# Shaping a nanobody against a helical surface

A histidine that made hydrogen bonds through both its side chain and its backbone stood out in this site, a helical surface rich in aromatic and aliphatic residues. The target was a TERF1-interacting nuclear factor 2 N-terminal domain-containing protein from Alosa, and the binder was a nanobody. All structures and effects on binding described here were computed, and none was measured.

Target sequence: MCQTRVKVPVSSLRLWVPPLRLLSAFLWQVAAKRQVTYYTRVEEFVSVVLETVPHLLSAKERVELLLGLRAKFILDLCRKLPSVTLKAMQPHLNKFSKIAESVSIDGSERTTVDAAVRGFVALVQTLLRSPPDRDHFFQDIYPLHYGPTYDTALQILVWKFLSRLEMLLPVPSFHMATLRGFRRVFIFQQCAHLLV

Starting nanobody: QVKLEESGGGSVQAGGSLRLSCAASGHIYGFSIMGWFRQVPGKEREGVARIEINGGEPWYADSVRDRFTISQDNAKNTVYLQMNSLKLEDTAIYYCTLERRNPLFISEVYTVWGQGTQVTVSS

Numbering runs sequentially along each chain and follows no antibody scheme. In the starting complex, the binder's CDR3 loop reached from that histidine, H145, to target E64. CDR1 laid Y29 against target L123, T126, D133, H136 and F137, while E52 of CDR2 formed a salt bridge with target R118. Each step mutated the template, meaning the best nanobody so far, and was judged against it.

## The CDR3 tip and its flanks

In step 1, L104I ranked far lower than the template. The leucine had nestled among target E64, G68, Y150, A153 and L154, and the mutant could not be placed reliably. Isoleucine is similarly hydrophobic but branches closer to the backbone, so side-chain shape probably mattered here.

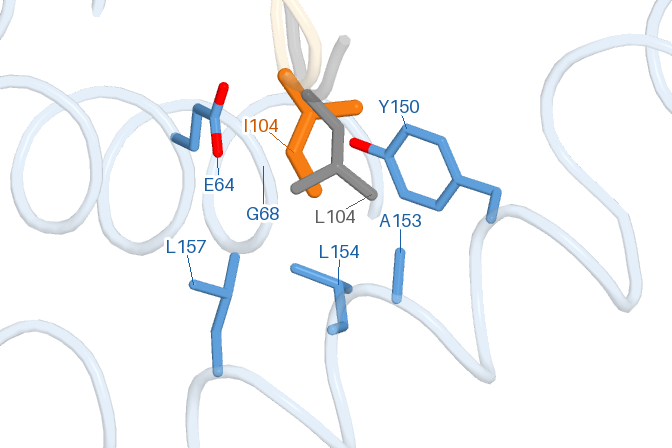
L104I among target E64, G68, Y150, A153 and L154, with the old side chain in gray, the new one in orange and target residues in blue. These views use one predicted model apiece and draw its polar contacts as dashes; only those that persist from model to model count as bonds in the text.

Step 2, I106L, ranked higher and became the template. Both residues rested against target E64 and hydrogen-bonded to it through the binder's backbone. Nearby, binder R101 lost its contact with target A116. These contacts did not explain the gain.

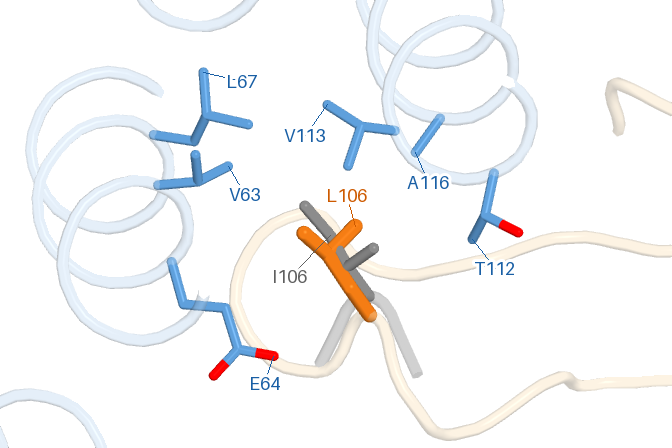
I106L beside target V63, E64, L67 and V113.

S107L, in step 3, was predicted to be severely damaging. Serine had made a hydrogen bond to target K60, whereas the leucine variant gave no trustworthy binding geometry. A bulky nonpolar group may have been ill suited to this charged edge of the site.

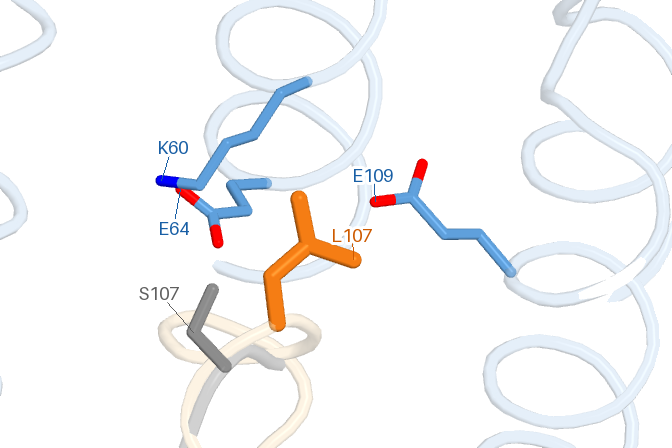
S107L near target K60, E64 and E109.

Step 4 introduced N102P, which ranked far lower. Asparagine had hydrogen-bonded to the backbone of target H145 and lain against Y146 and Y150. No dependable complex emerged with proline, which cannot donate a hydrogen bond and also restricts the backbone. Either property could have been responsible.

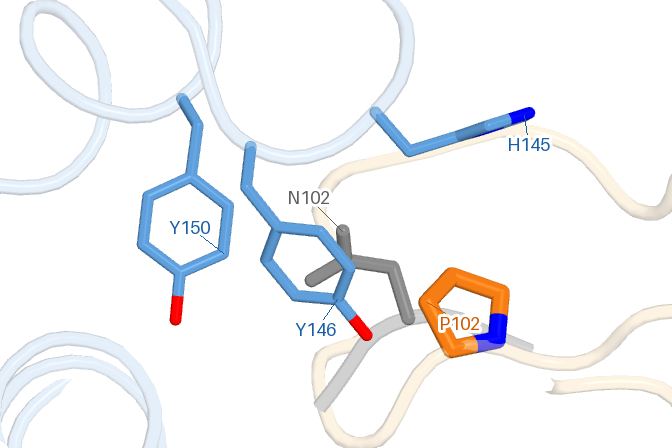
N102P beside target H145, Y146 and Y150.

Step 5 combined G30N/R101P, and the pair was predicted to be advantageous, so both entered the template. In CDR1, glycine had grazed target G119 and L123, and asparagine grazed L123 and I141. In CDR3, arginine had leaned on target T112, whereas proline sat on A116. Binder Y29 gained a hydrogen bond to the backbone of target D133, and binder R100 reached target I141. Proline may have steadied the loop, but neither mutation could be credited alone.

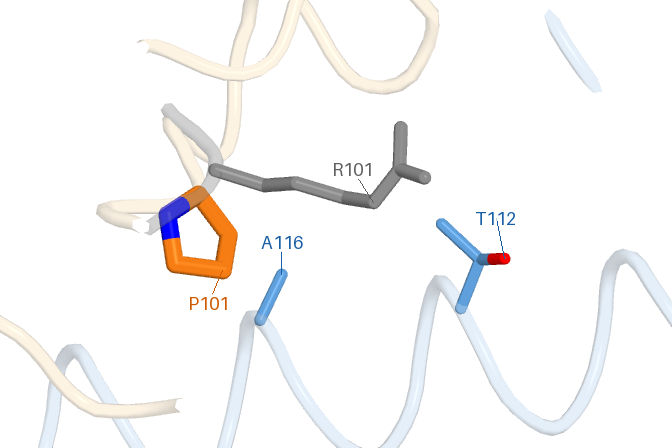
R101P with target T112 and A116.

Step 6 applied L104I to the new template, and it ranked far lower. Isoleucine met the same target residues as leucine, but the nanobody shifted. Binder I33 and R50 picked up target T111 and S108, respectively, while binder H27 lost its packing against target H136 and binder Y29 left target L123 and T126. Accommodating the altered branch apparently cost contacts as far away as CDR1.

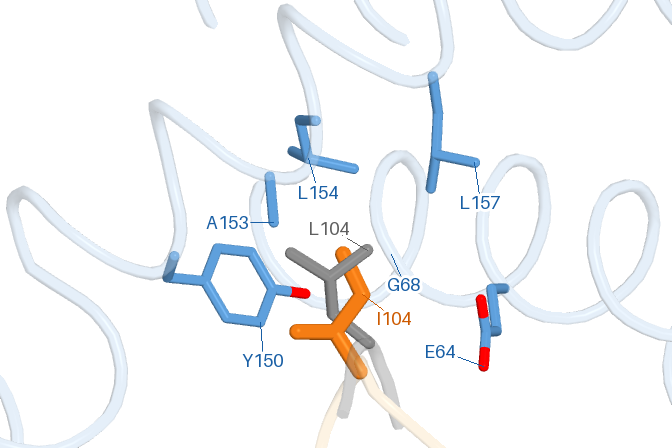
L104I surrounded by target E64, G68, Y150, A153, L154 and L157.

## The edge beside target K60

Step 7, S107G, was predicted to be tolerated, with no real change in rank, and the template kept serine. Glycine gave up the hydrogen bond to target K60 and only brushed E64, suggesting that this bond contributed little.

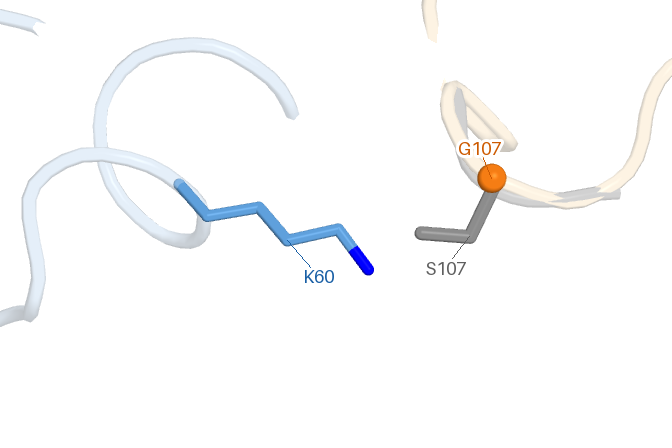
S107G next to target K60.

With S107N in step 8, the design ranked higher and became the template. Asparagine made only glancing contact with target K60 in place of serine's hydrogen bond, and binder L106 lost its backbone bond to target E64. A polar amide is reasonable beside a lysine, but the contacts offered no clear cause for the improvement.

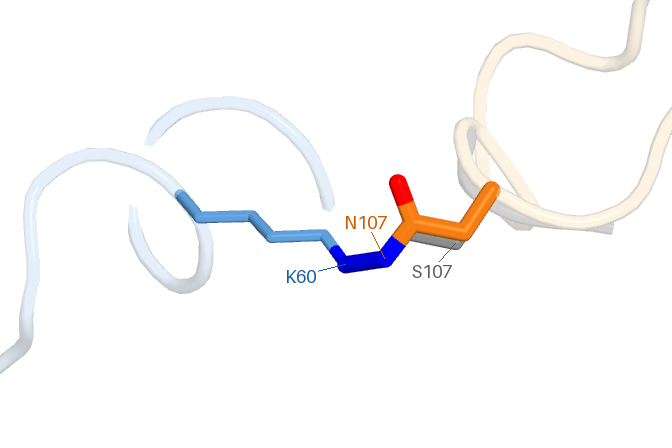
S107N next to target K60.

## The aromatic patch and the helix around target G119

The mutations of step 9, S32G/N102D, were together predicted to be severely damaging. The CDR1 serine had only skimmed target G119, while the asparagine had engaged target H145, Y146 and Y150. The double mutant had no reliable placement. Aspartate replaces a hydrogen-bond donor with a negative charge, plausibly a poor match for a backbone carbonyl, although added flexibility from glycine could also have contributed.

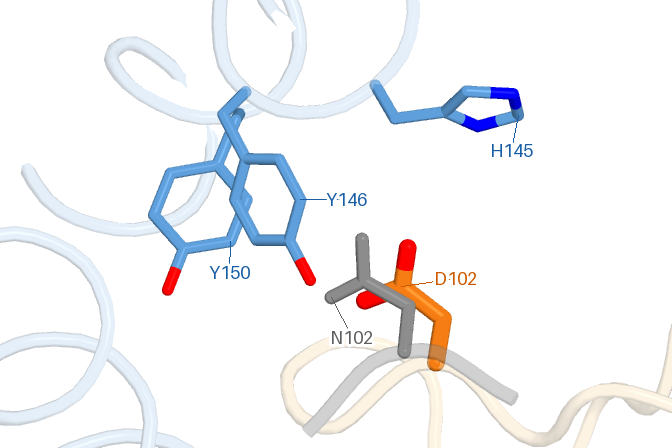
N102D beside target H145, Y146 and Y150.

Step 10 returned to N102P, which ranked far below the current template. Proline lost asparagine's contacts with target H145, Y146 and Y150 and scarcely reached A116. The binder moved, bringing its L104 onto target L67 and its F105 onto target E64 and T112, while its N54, R100 and P101 lost packing contacts. This suggested that asparagine helped hold the loop in register.

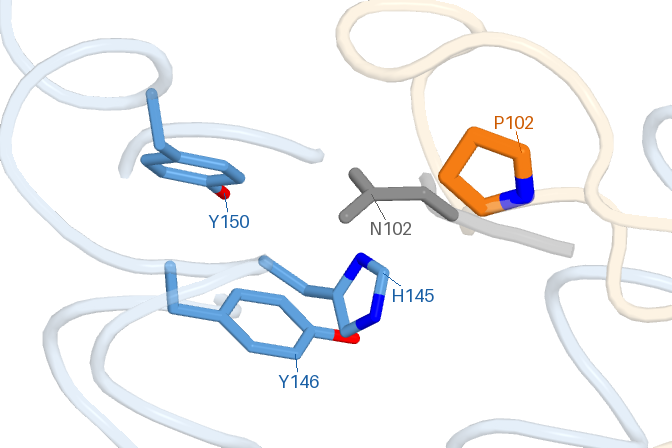
N102P with target H145, Y146 and Y150.

In step 11, S32E/F105M ranked lower. Glutamate pressed against target A115, R118 and G119, where serine had made little contact. Methionine kept phenylalanine's contacts with target Y150 and A153 but lost T149. Binder I33 and P101 gained target A115, while binder N54, R100 and N102 parted from target A122, I141 and Y146, respectively. This step alone could not assign the loss to either mutation.

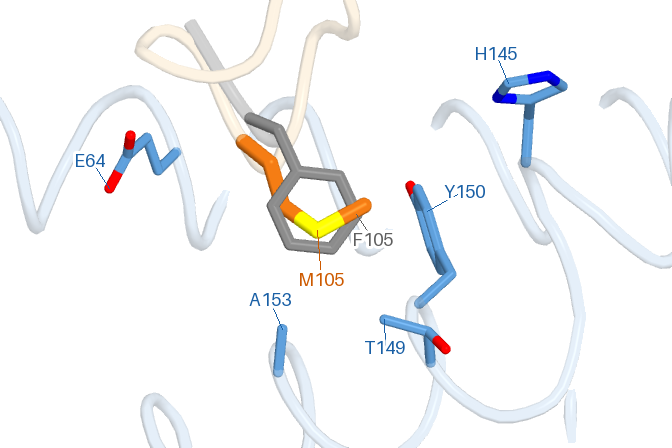
F105M near target T149, Y150 and A153.

Step 12 made F105M by itself; it ranked about level with the template and was not retained. Methionine again covered target Y150 and A153 without T149. Binder N102 lost target Y146, and binder L106 regained its backbone bond to target E64. A flexible hydrophobic chain could evidently stand in for the ring, which pointed to S32E, alone or in combination, as the liability in step 11.

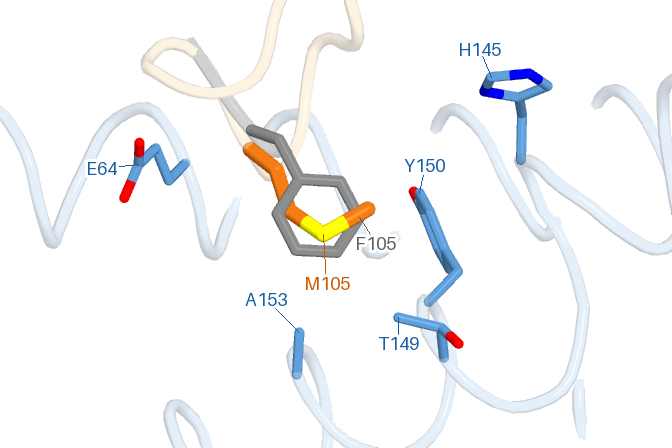
F105M with target E64, H145, T149, Y150 and A153.

S32Y, in step 13, was predicted to be strongly damaging. Tyrosine found no stable partner in place of serine's light touch on target G119. Binder Y29 lost its bond to the backbone of target D133, although binder L106 gained target T112. Taken with the glutamate result, this suggested that larger side chains fitted poorly at position 32.

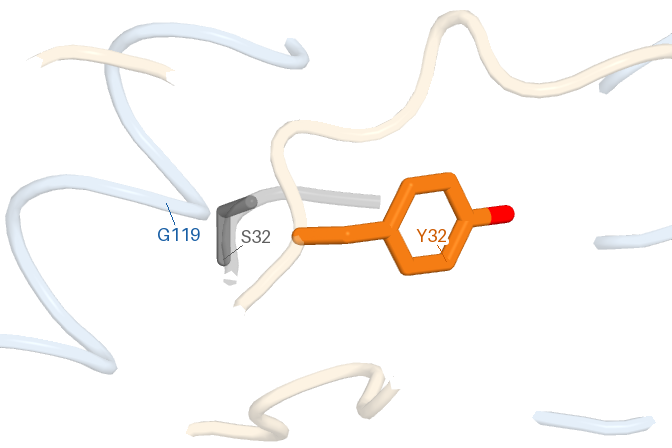
S32Y opposite target G119.

## From the charged edge to the hydrophobic pocket

Step 14, N107E, was predicted to be tolerated but no better, so asparagine stayed. Glutamate lay more fully against target K60 than asparagine had, yet no salt bridge appeared. At the edge of an interface, competition from water can leave little benefit in bringing opposite charges together.

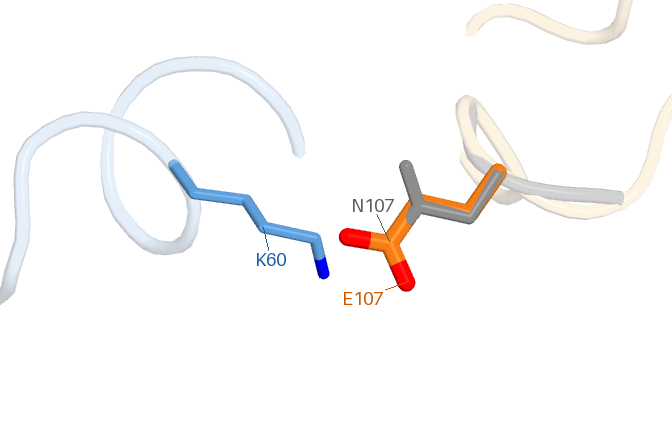
N107E next to target K60.

P103F ranked lower in step 15. Proline had occupied a pocket lined by target L67, F96, F120 and Y146. Phenylalanine added target G68, A71 and A116 but lost Y146. CDR1 gained contacts with target I141 and H145, while binder Y29, N54 and R100 lost packing against target H136, A122 and I141, respectively. The larger ring touched more of the pocket, but perhaps at the expense of a loop shape set by proline.

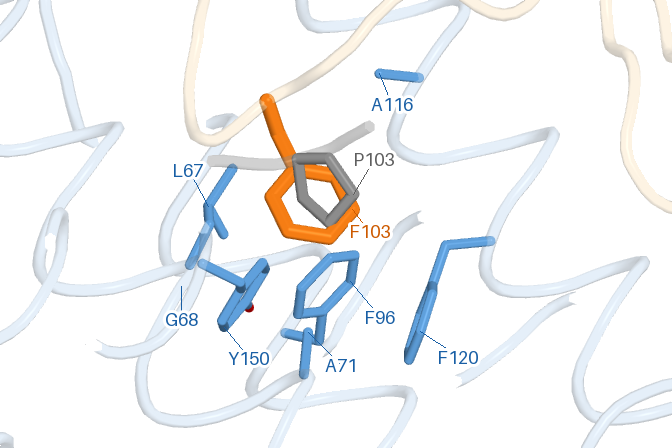
P103F among target L67, G68, A71, F96, A116 and F120.

Step 16 introduced P101L, which was predicted to be damaging. Leucine kept proline's contact with target A116 and added A115. Binder L106 recovered its backbone bond to target E64 and binder N107 settled against target K60, but binder R100 and L106 lost target I141 and V113, respectively. Proline's constraint on the backbone may have been worth more than leucine's extra surface.

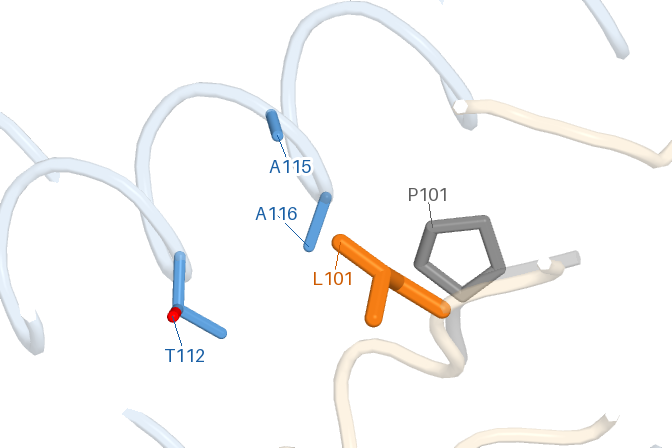
P101L beside target T112, A115 and A116.

## The whole interface

The best design was the template established in step 8. It carried G30N/R101P/I106L/S107N, ranked far higher than the starting nanobody and had a confidently predicted interface.

Final nanobody: QVKLEESGGGSVQAGGSLRLSCAASGHIYNFSIMGWFRQVPGKEREGVARIEINGGEPWYADSVRDRFTISQDNAKNTVYLQMNSLKLEDTAIYYCTLERPNPLFLNEVYTVWGQGTQVTVSS

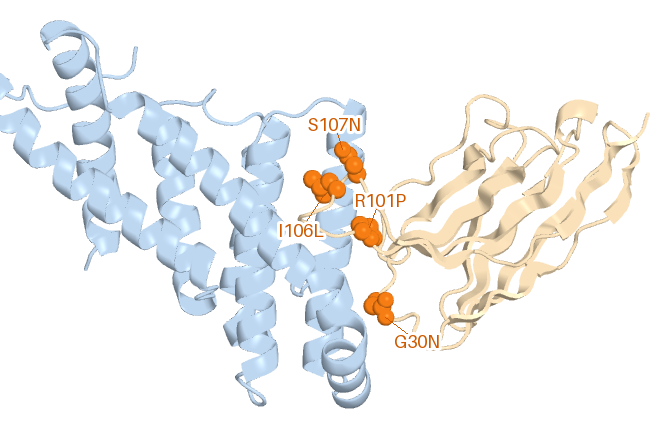
The final complex, with the target in pale blue, the binder in pale orange and side chains that differ from the start as orange spheres.

The predictions favored an interface built around binder positions 102 to 104: asparagine at 102 to bond with the backbone of target H145, compact proline at 103 in the hydrophobic pocket, and leucine at 104 between target G68 and Y150. Binder Y29 against target L123 and F137, binder E52 paired with target R118, and binder R100 on target H145 supplied further modelled contacts, though none of these was tested by mutation.

Around that core, the preferred binder had proline at 101, introduced together with asparagine at 30, and leucine at 106. Position 105 accepted either phenylalanine or methionine, position 107 did best with polar asparagine or glutamate, and position 32 was best left as a small serine.

The predictions argued against isoleucine at 104, proline at 102, phenylalanine at 103, leucine at 101 or 107, bulk at 32, and the pair S32G/N102D. On this target they favored preserving the shape of the CDR3 tip and adjusting its flanks over enlarging side chains to touch more surface.